The binder, a nanobody, covers a patch of strands and loops on a beta/gamma crystallin from Cognatiyoonia, where hydrophobic side chains lie among charged arginines and glutamates.

Target sequence: MFKALIVAAGLVPTLAIAEEWTPLFEDAAIQEALADRTVRYDALTFQIFGAAGDTQYITERASEGRWAARGGQYCSVWPPSDVWTCYDFAVSGNSVRFIGTDRSVSVGTYEE

Starting nanobody: EVQLVESGGGLVQAGGSLRLSCVASGIDISDDILAWYRQPPGNERDWVATIFETYTMYADSVKGRFTVSRDNAKNTLYLQMNSLEPEDTATYYCWDNLAKIWGQGTLVTVSS

Here is the predicted structure of the unmutated complex.
């Protein structure tokens, strides 16, 4: 005699279970996710991404830099430095996440 | 002296509109990051909207209903509030993020 515990408790979320963060590993996908977008990190901190690779990081003052999708990462450079720094990039709904090699995490939301 | 002065608050019925003004004197706000905050009765001051150049950002609770703008010739920040709800009842403050100054506040009361 077997138990027909088929009552799948519908509990099983029909949700795409891995919906929390979707990493992007292709340059074109990262470019499409960021080009001509504004990302807000908090009430007074945000970043503007130009499709031509220009970017501004705005806090109390604006900093101007360059960005590119390279090798499946988001990369940026901020004068006077000429060193490009790269981050793993992921999305979740209206949110984006940058993960540094030091495992620092920056999370923002798209602003239109 | 340097100050921000809010005006335009008052009593309005739900579904109504108000336009708040924040006039700056003693400083030029044209290139500053400017914001509106509000403090509901008995609560903390909450962020509402931010403007920098042509970029505008809004709290989720007001998005689509409120519009922040400025008139540099009048050295004035505006908040157009449409489709007002009782939950929008608060004292509204303007903030200059470079100068680190608040206005005195203007009370908005939304009756049902």
């Amino acid at each position: 005699m077997f138990k027909a515990l088929i009552v799948a408790a519908g509990l099983v979320p029909t949700l795409a279970i891995a919906e929390e963060w979707t990493p992007l590993f292709e340059d074109a996908a990262i470019q499409e996710a960021l080009a001509d977008r504004t990302v807000r990190y908090d009430a007074l901190t945000f970043q503007i991404f130009g499709a031509a690779g220009d970017t501004q990081y705005i806090t109390e003052r604006a900093s101007e830099g360059r960005w590119a999708a390279r090798g499946g990462q988001y990369c940026s450079v901020w004068p006077p430095s000429d060193v490009w720094t790269c981050y793993d990039f992921a999305v979740s709904g209206n949110s984006v996440r940058f993960i540094g090699t030091d495992r620092s995490v920056s999370v923002g939301t798209y602003e239109e | 002296e340097v100050q921000l002065v809010e005006s335009g608050g008052g009593l309005v019925q739900a579904g109504g509109s108000l336009r708040l003004s924040c006039v700056a004197s003693g400083i030029d706000i044209s290139d500053d990051i400017l914001a509106w905050y509000r403090q509901p009765p008995g609560n903390e001051r909450d962020w509402v909207a931010t403007i920098f150049e042509t970029y505008t950002m809004y709290a989720d609770s007001v998005k689509g209903r409120f519009t922040v703008s400025r008139d540099n010739a009048k050295n004035t920040l505006y908040l157009q509030m449409n489709s007002l709800e009782p939950e929008d009842t608060a004292t509204y403050y303007c903030w200059d993020n470079l100068a680190k100054i608040w206005g005195q506040g203007t009370l908005v009361t939304v009756s049902s």

Numbering is sequential along each chain and follows no antibody scheme. All structures and outcomes here are computed, by predicting each complex and assessing its interface, and none is measured.

At the start, the binder's CDR2 covers target F46, I48 and I58, while its CDR3 meets target L44 and E60. From the framework, W47 rests against target R40 and A43, and K63 forms a salt bridge with target E111. Each trial mutates the template, meaning the best binder so far.

## Trial 1: F52Y

Binder F52, in CDR2, contacts target F46, I58 and A62. Relative to the template, F52Y is predicted to strengthen the association, and it is carried forward. The tyrosine keeps target F46 and I58 but gives up A62. Its hydroxyl may suit a partly exposed site, though no new contact explains the gain.

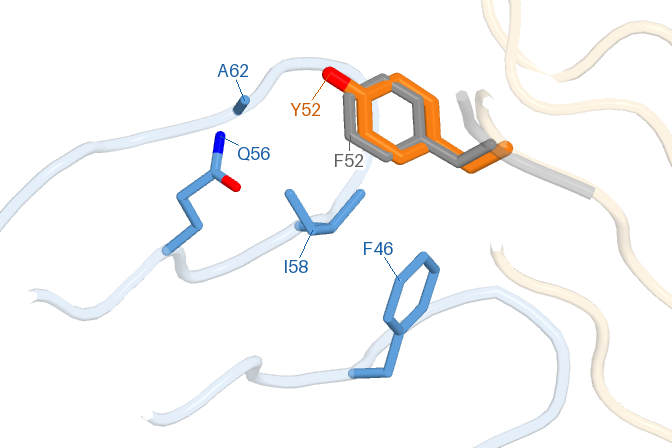
F52Y, with the old side chain in gray, the new one in orange, and target F46, Q56, I58 and A62 in blue. Here and below, any dashes link polar atoms that lie close in one sampled model; only those that persist from model to model count as bonds in the text.

## Trial 2: I33V

In CDR1, binder I33 lies against target I58, T59 and E60. The modelled interaction of the I33V variant gains strength, and this variant becomes the template. Valine only grazes target L44, I58 and T59, while binder N97 replaces K100 against target E60. A smaller side chain may let CDR3 settle more comfortably.

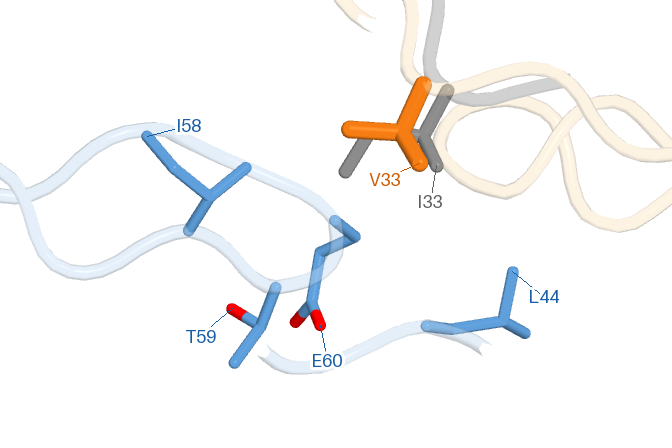
I33V beside target L44, I58, T59 and E60.

## Trial 3: Y52H/L98V

Binder Y52 touches target F46 and I58, and L98 in CDR3 touches target R61. The predicted outcome of Y52H/L98V is a loss of binding. Both new residues keep those partners, and contacts are even added, including V98 with target E60. Smaller, more polar histidine may cover the hydrophobic patch less well, but neither mutation is tested alone.

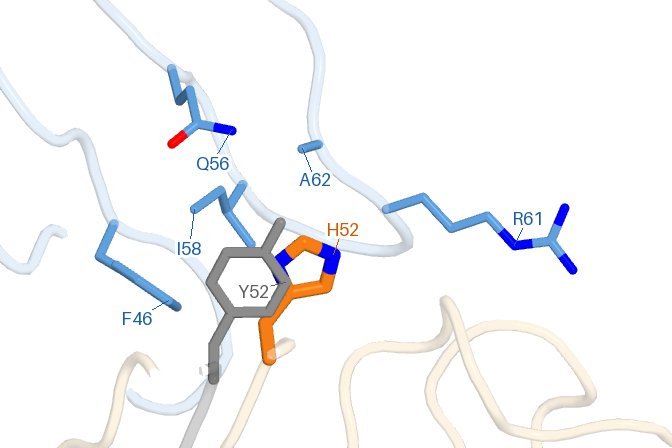
Y52H among target F46, Q56, I58, R61 and A62.

## Trial 4: Y55F/Y58W

In CDR2, Y55 rests on target I48, while Y58 skims target R40 and E111. Y55F/Y58W is predicted to be detrimental to binding. F55 leaves target I48 for T38, F46 and E111, and W58 keeps only a faint contact with target R40. Losing I48 may be the cost, although the bulkier tryptophan could contribute.

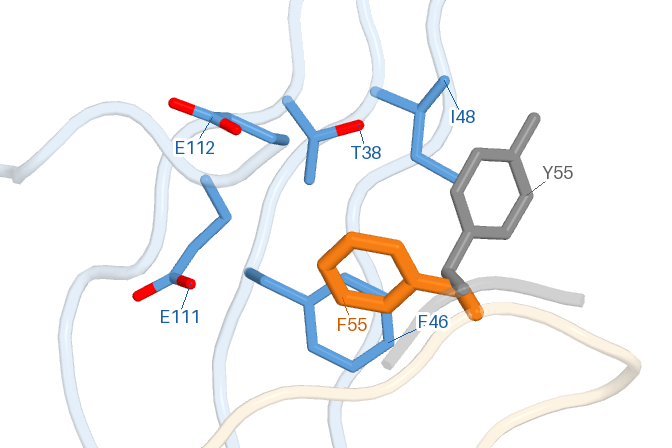
Y55F near target T38, F46, I48 and E111.

## Trial 5: M57Y

Binder M57, also in CDR2, lies among target R40, F46 and E111. With M57Y, the complex is expected to form less readily. Tyrosine keeps these neighbours and adds target T38, so the contacts alone do not explain the loss. Its rigid ring or its hydroxyl may be awkward to accommodate.

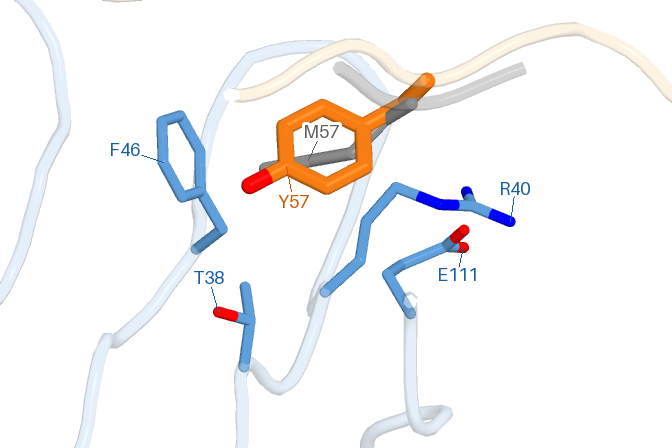
M57Y among target T38, R40, F46 and E111.

## Trial 6: A35Q

The small A35 of CDR1 just reaches target L44. A35Q is predicted to weaken the association greatly. The variant cannot be placed reliably on the target, so its contacts are unknown. A long polar side chain probably finds too little room beside the leucine.

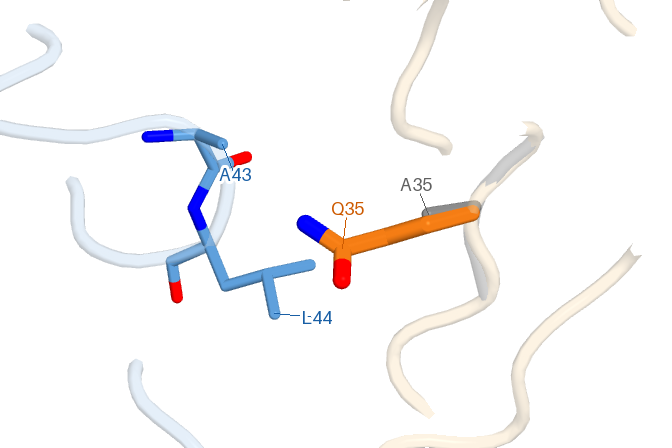
A35Q, laid onto the template's pose, near target A43 and L44.

## Trial 7: N97G/L98I

In CDR3, N97 contacts target L44 and E60, and L98 contacts target R61. The computed interaction of the N97G/L98I variant loses much of its strength, and no dependable binding arrangement emerges. Glycine removes a side chain and may loosen the loop, while isoleucine adds branching near the backbone. Either could disturb the fit.

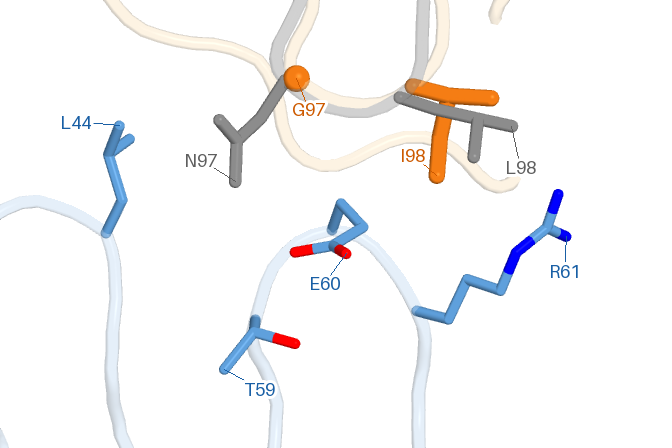
N97G/L98I, laid onto the template's pose, with target L44, T59, E60 and R61.

## Trial 8: Y55N

Binder Y55, the partner of target I48, now changes alone. The predicted result of Y55N is weaker binding. Asparagine makes only glancing contact with target T38, F46 and I48, which suggests that a short amide cannot cover this largely nonpolar surface as the tyrosine ring does.

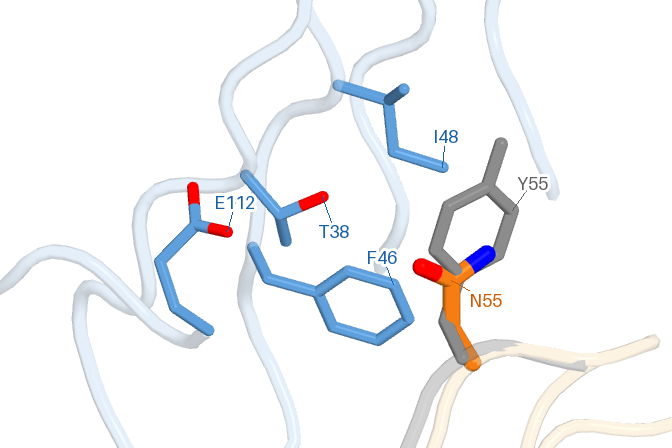
Y55N beside target T38, F46 and I48.

## Trial 9: Y52L/L98F

Binder Y52 sits against target F46 and I58, and binder L98 against target R61. Y52L/L98F is expected to harm binding. L52 meets target I58 and A62 but misses F46. Binder F98 spans target E60 and R61, and binder D31 and D32 also reach R61, the latter through a salt bridge. Losing the ring at 52 may outweigh these additions, though F98 could share the blame.

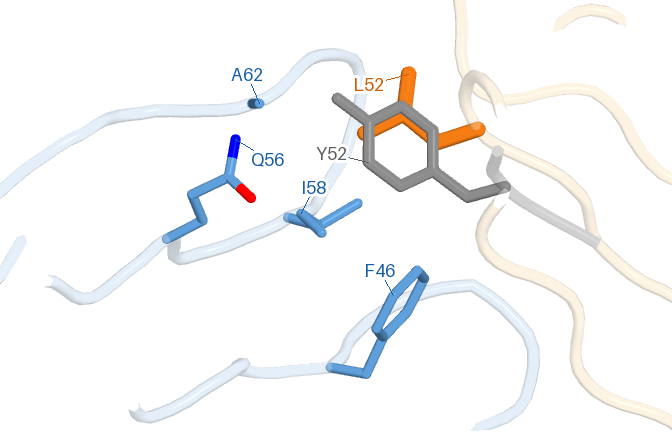
Y52L with target F46, Q56, I58 and A62.

## Trial 10: Y58V/N97I

Binder Y58 lies at the fringe of target R40 and E111, while binder N97 engages target L44 and E60. With Y58V/N97I, the complex is predicted to form far less readily, and its geometry is uncertain. Branched, nonpolar isoleucine may fit poorly beside the glutamate, but its effect cannot be separated from that of Y58V.

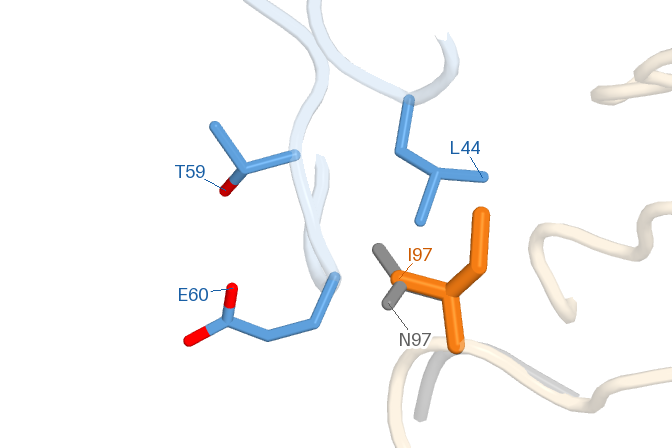
N97I, laid onto the template's pose, near target L44, T59 and E60.

## Trial 11: N97A

This mutation alone trims the binder side chain that touches target L44 and E60. N97A sharply weakens the modelled association. Alanine retains target E60 but loses L44, and a salt bridge gained between binder K100 and target E60 does not compensate. Asparagine probably supplies both the reach to the leucine and a polar group that helps shape CDR3.

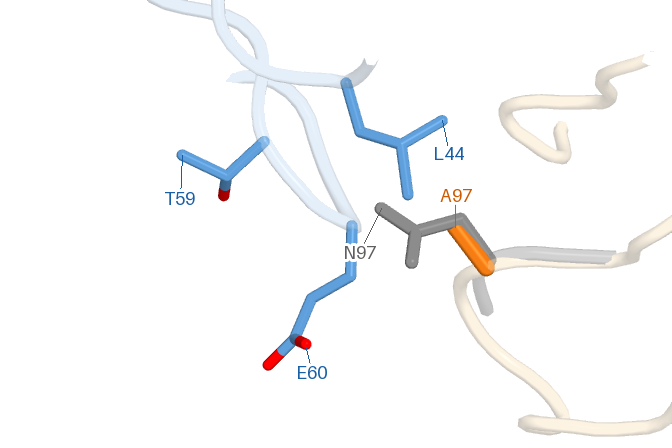
N97A beside target L44, T59 and E60.

## Trial 12: A35Y/Y55N

Binder A35 lightly touches target L44, and binder Y55 covers target I48. The A35Y/Y55N variant loses a great deal of predicted strength against the template. The nanobody docks differently: Y35 hydrogen-bonds to the backbone of target T59 and A62 and contacts E60 and R61, while N55 meets target F46 and E111. Since Y55N alone costs less, the large ring at 35 probably adds to the loss by displacing the binder.

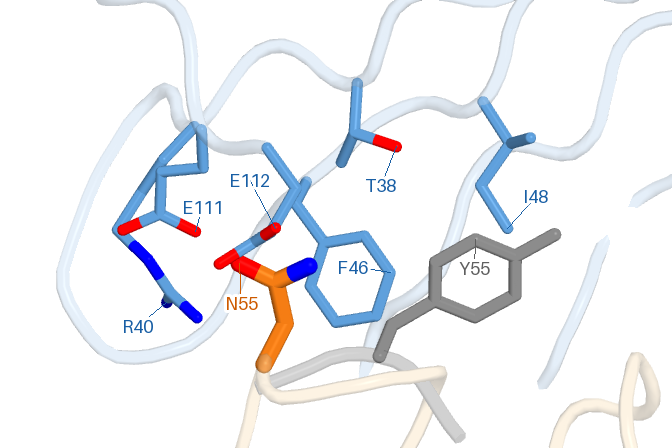
Y55N with target T38, R40, F46, I48 and E111.

## Trial 13: A35V/Y58D

Both binder residues make marginal contacts, A35 with target L44 and Y58 with target R40 and E111. The computed outcome of A35V/Y58D is a large loss of binding, with no trustworthy placement of the nanobody. Even valine may crowd position 35, or the aspartate may be repelled by target E111.

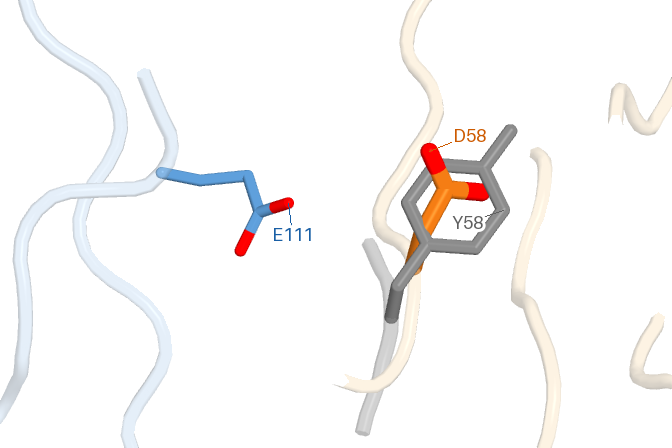
Y58D and target E111.

## Trial 14: E53L/M57F

In CDR2, E53 has no consistent partner on the target, whereas M57 touches target R40, F46 and E111. E53L/M57F is predicted to benefit binding, and both mutations enter the template. L53 likewise makes no lasting contact. F57 keeps the methionine's partners and adds target T38, and binder Y55 now also reaches target F46. The contrast with M57Y suggests that a ring without a hydroxyl suits this site, although removing the charge at 53 may also help.

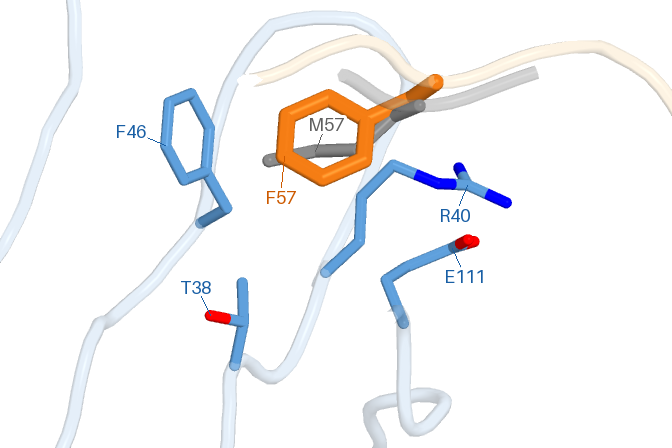
M57F among target T38, R40, F46 and E111.

## Trial 15: F57Y/L98K

Binder F57 contacts target T38, R40, F46 and E111, and binder L98 lies along target R61. With F57Y/L98K, the complex is expected to form much less readily. Y57 keeps the same partners, but K98 leaves target R61 and only brushes E60, and binder Y55 loses target F46. The hydroxyl may again be unwelcome, and the arginine may repel lysine.

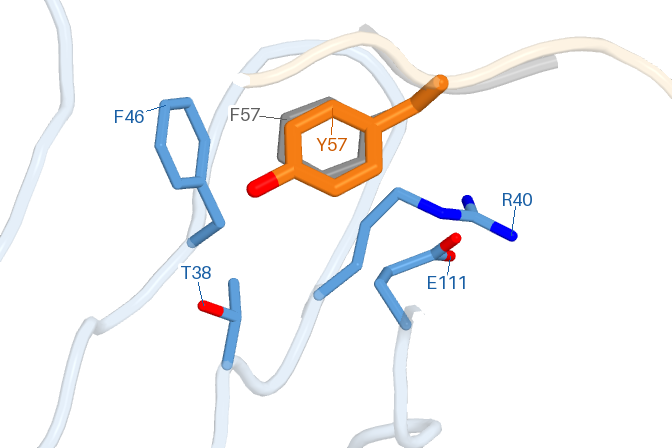
F57Y with target T38, R40, F46 and E111.

## Trial 16: V33K/Y55Q

Binder V33 sits loosely by target L44, I58 and T59, while binder Y55 covers target F46 and I48. V33K/Y55Q is predicted to weaken the association severely, leaving the docking unresolved. Plausibly, lysine brings bulk and charge into a mostly hydrophobic space, while glutamine sacrifices the aromatic contacts.

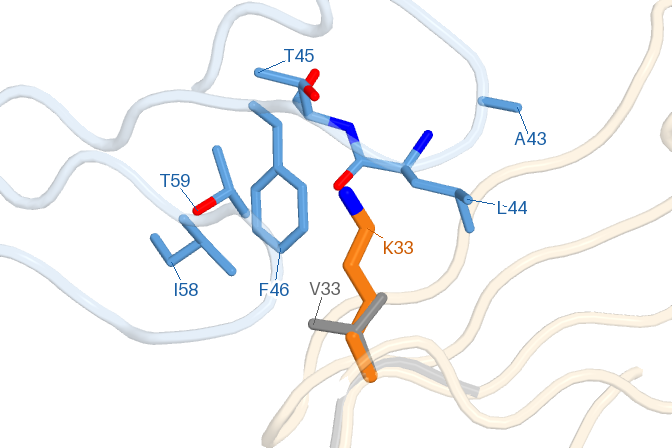
V33K, laid onto the template's pose, near target L44, F46, I58 and T59.

## Trial 17: T50Q

Binder T50, in CDR2, hydrogen-bonds to the backbone of target A43. The modelled interaction of the T50Q variant is far weaker than the template's, and no reliable complex is obtained. Glutamine can also form hydrogen bonds, but it is probably too long to make this one without pushing the proteins apart.

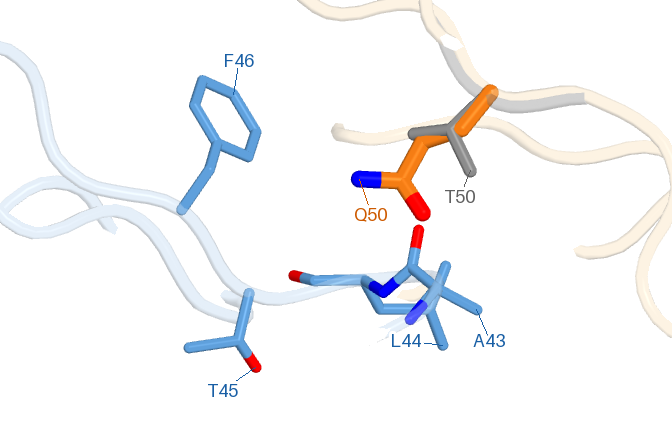
T50Q, laid onto the template's pose, beside target A43, L44, T45 and F46.

## The resulting design

The best design carries I33V/F52Y/E53L/M57F and is predicted to bind far better than the starting nanobody, with moderate confidence in the modelled interface.

Its sequence: EVQLVESGGGLVQAGGSLRLSCVASGIDISDDVLAWYRQPPGNERDWVATIYLTYTFYADSVKGRFTVSRDNAKNTLYLQMNSLEPEDTATYYCWDNLAKIWGQGTLVTVSS

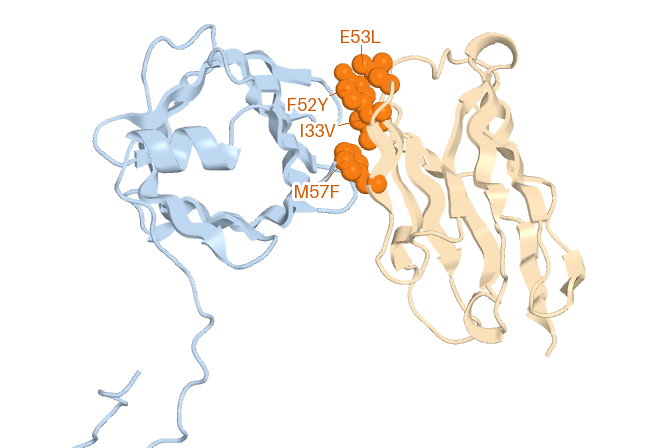
The whole final complex, with the target in pale blue, the binder in pale orange and the side chains that differ from the start as orange spheres.

## What the target wants

The predictions favor aromatic CDR2 side chains around target F46: Y52 toward target I58, Y55 toward target I48, and F57 toward target T38, R40 and E111. Support for F57 comes only in combination with L53. On the target's A43 and L44 loop, they favor the binder's short hydrogen-bonding T50 and its N97, which also reaches target E60. Binder W47 and W95 contact this loop too, but are untested. Leucine remains the choice at binder 98, against target R61, although its replacements all come paired with other mutations.

The models also prefer small side chains in CDR1, valine at 33 and alanine at 35. They argue against bulk at binder 35 or 50, trimming N97, a polar amide at 55 and tyrosine at 57. Extra contacts or salt bridges with target E60 and R61 are not enough to improve predicted binding in variants that lose contact with target L44 or F46.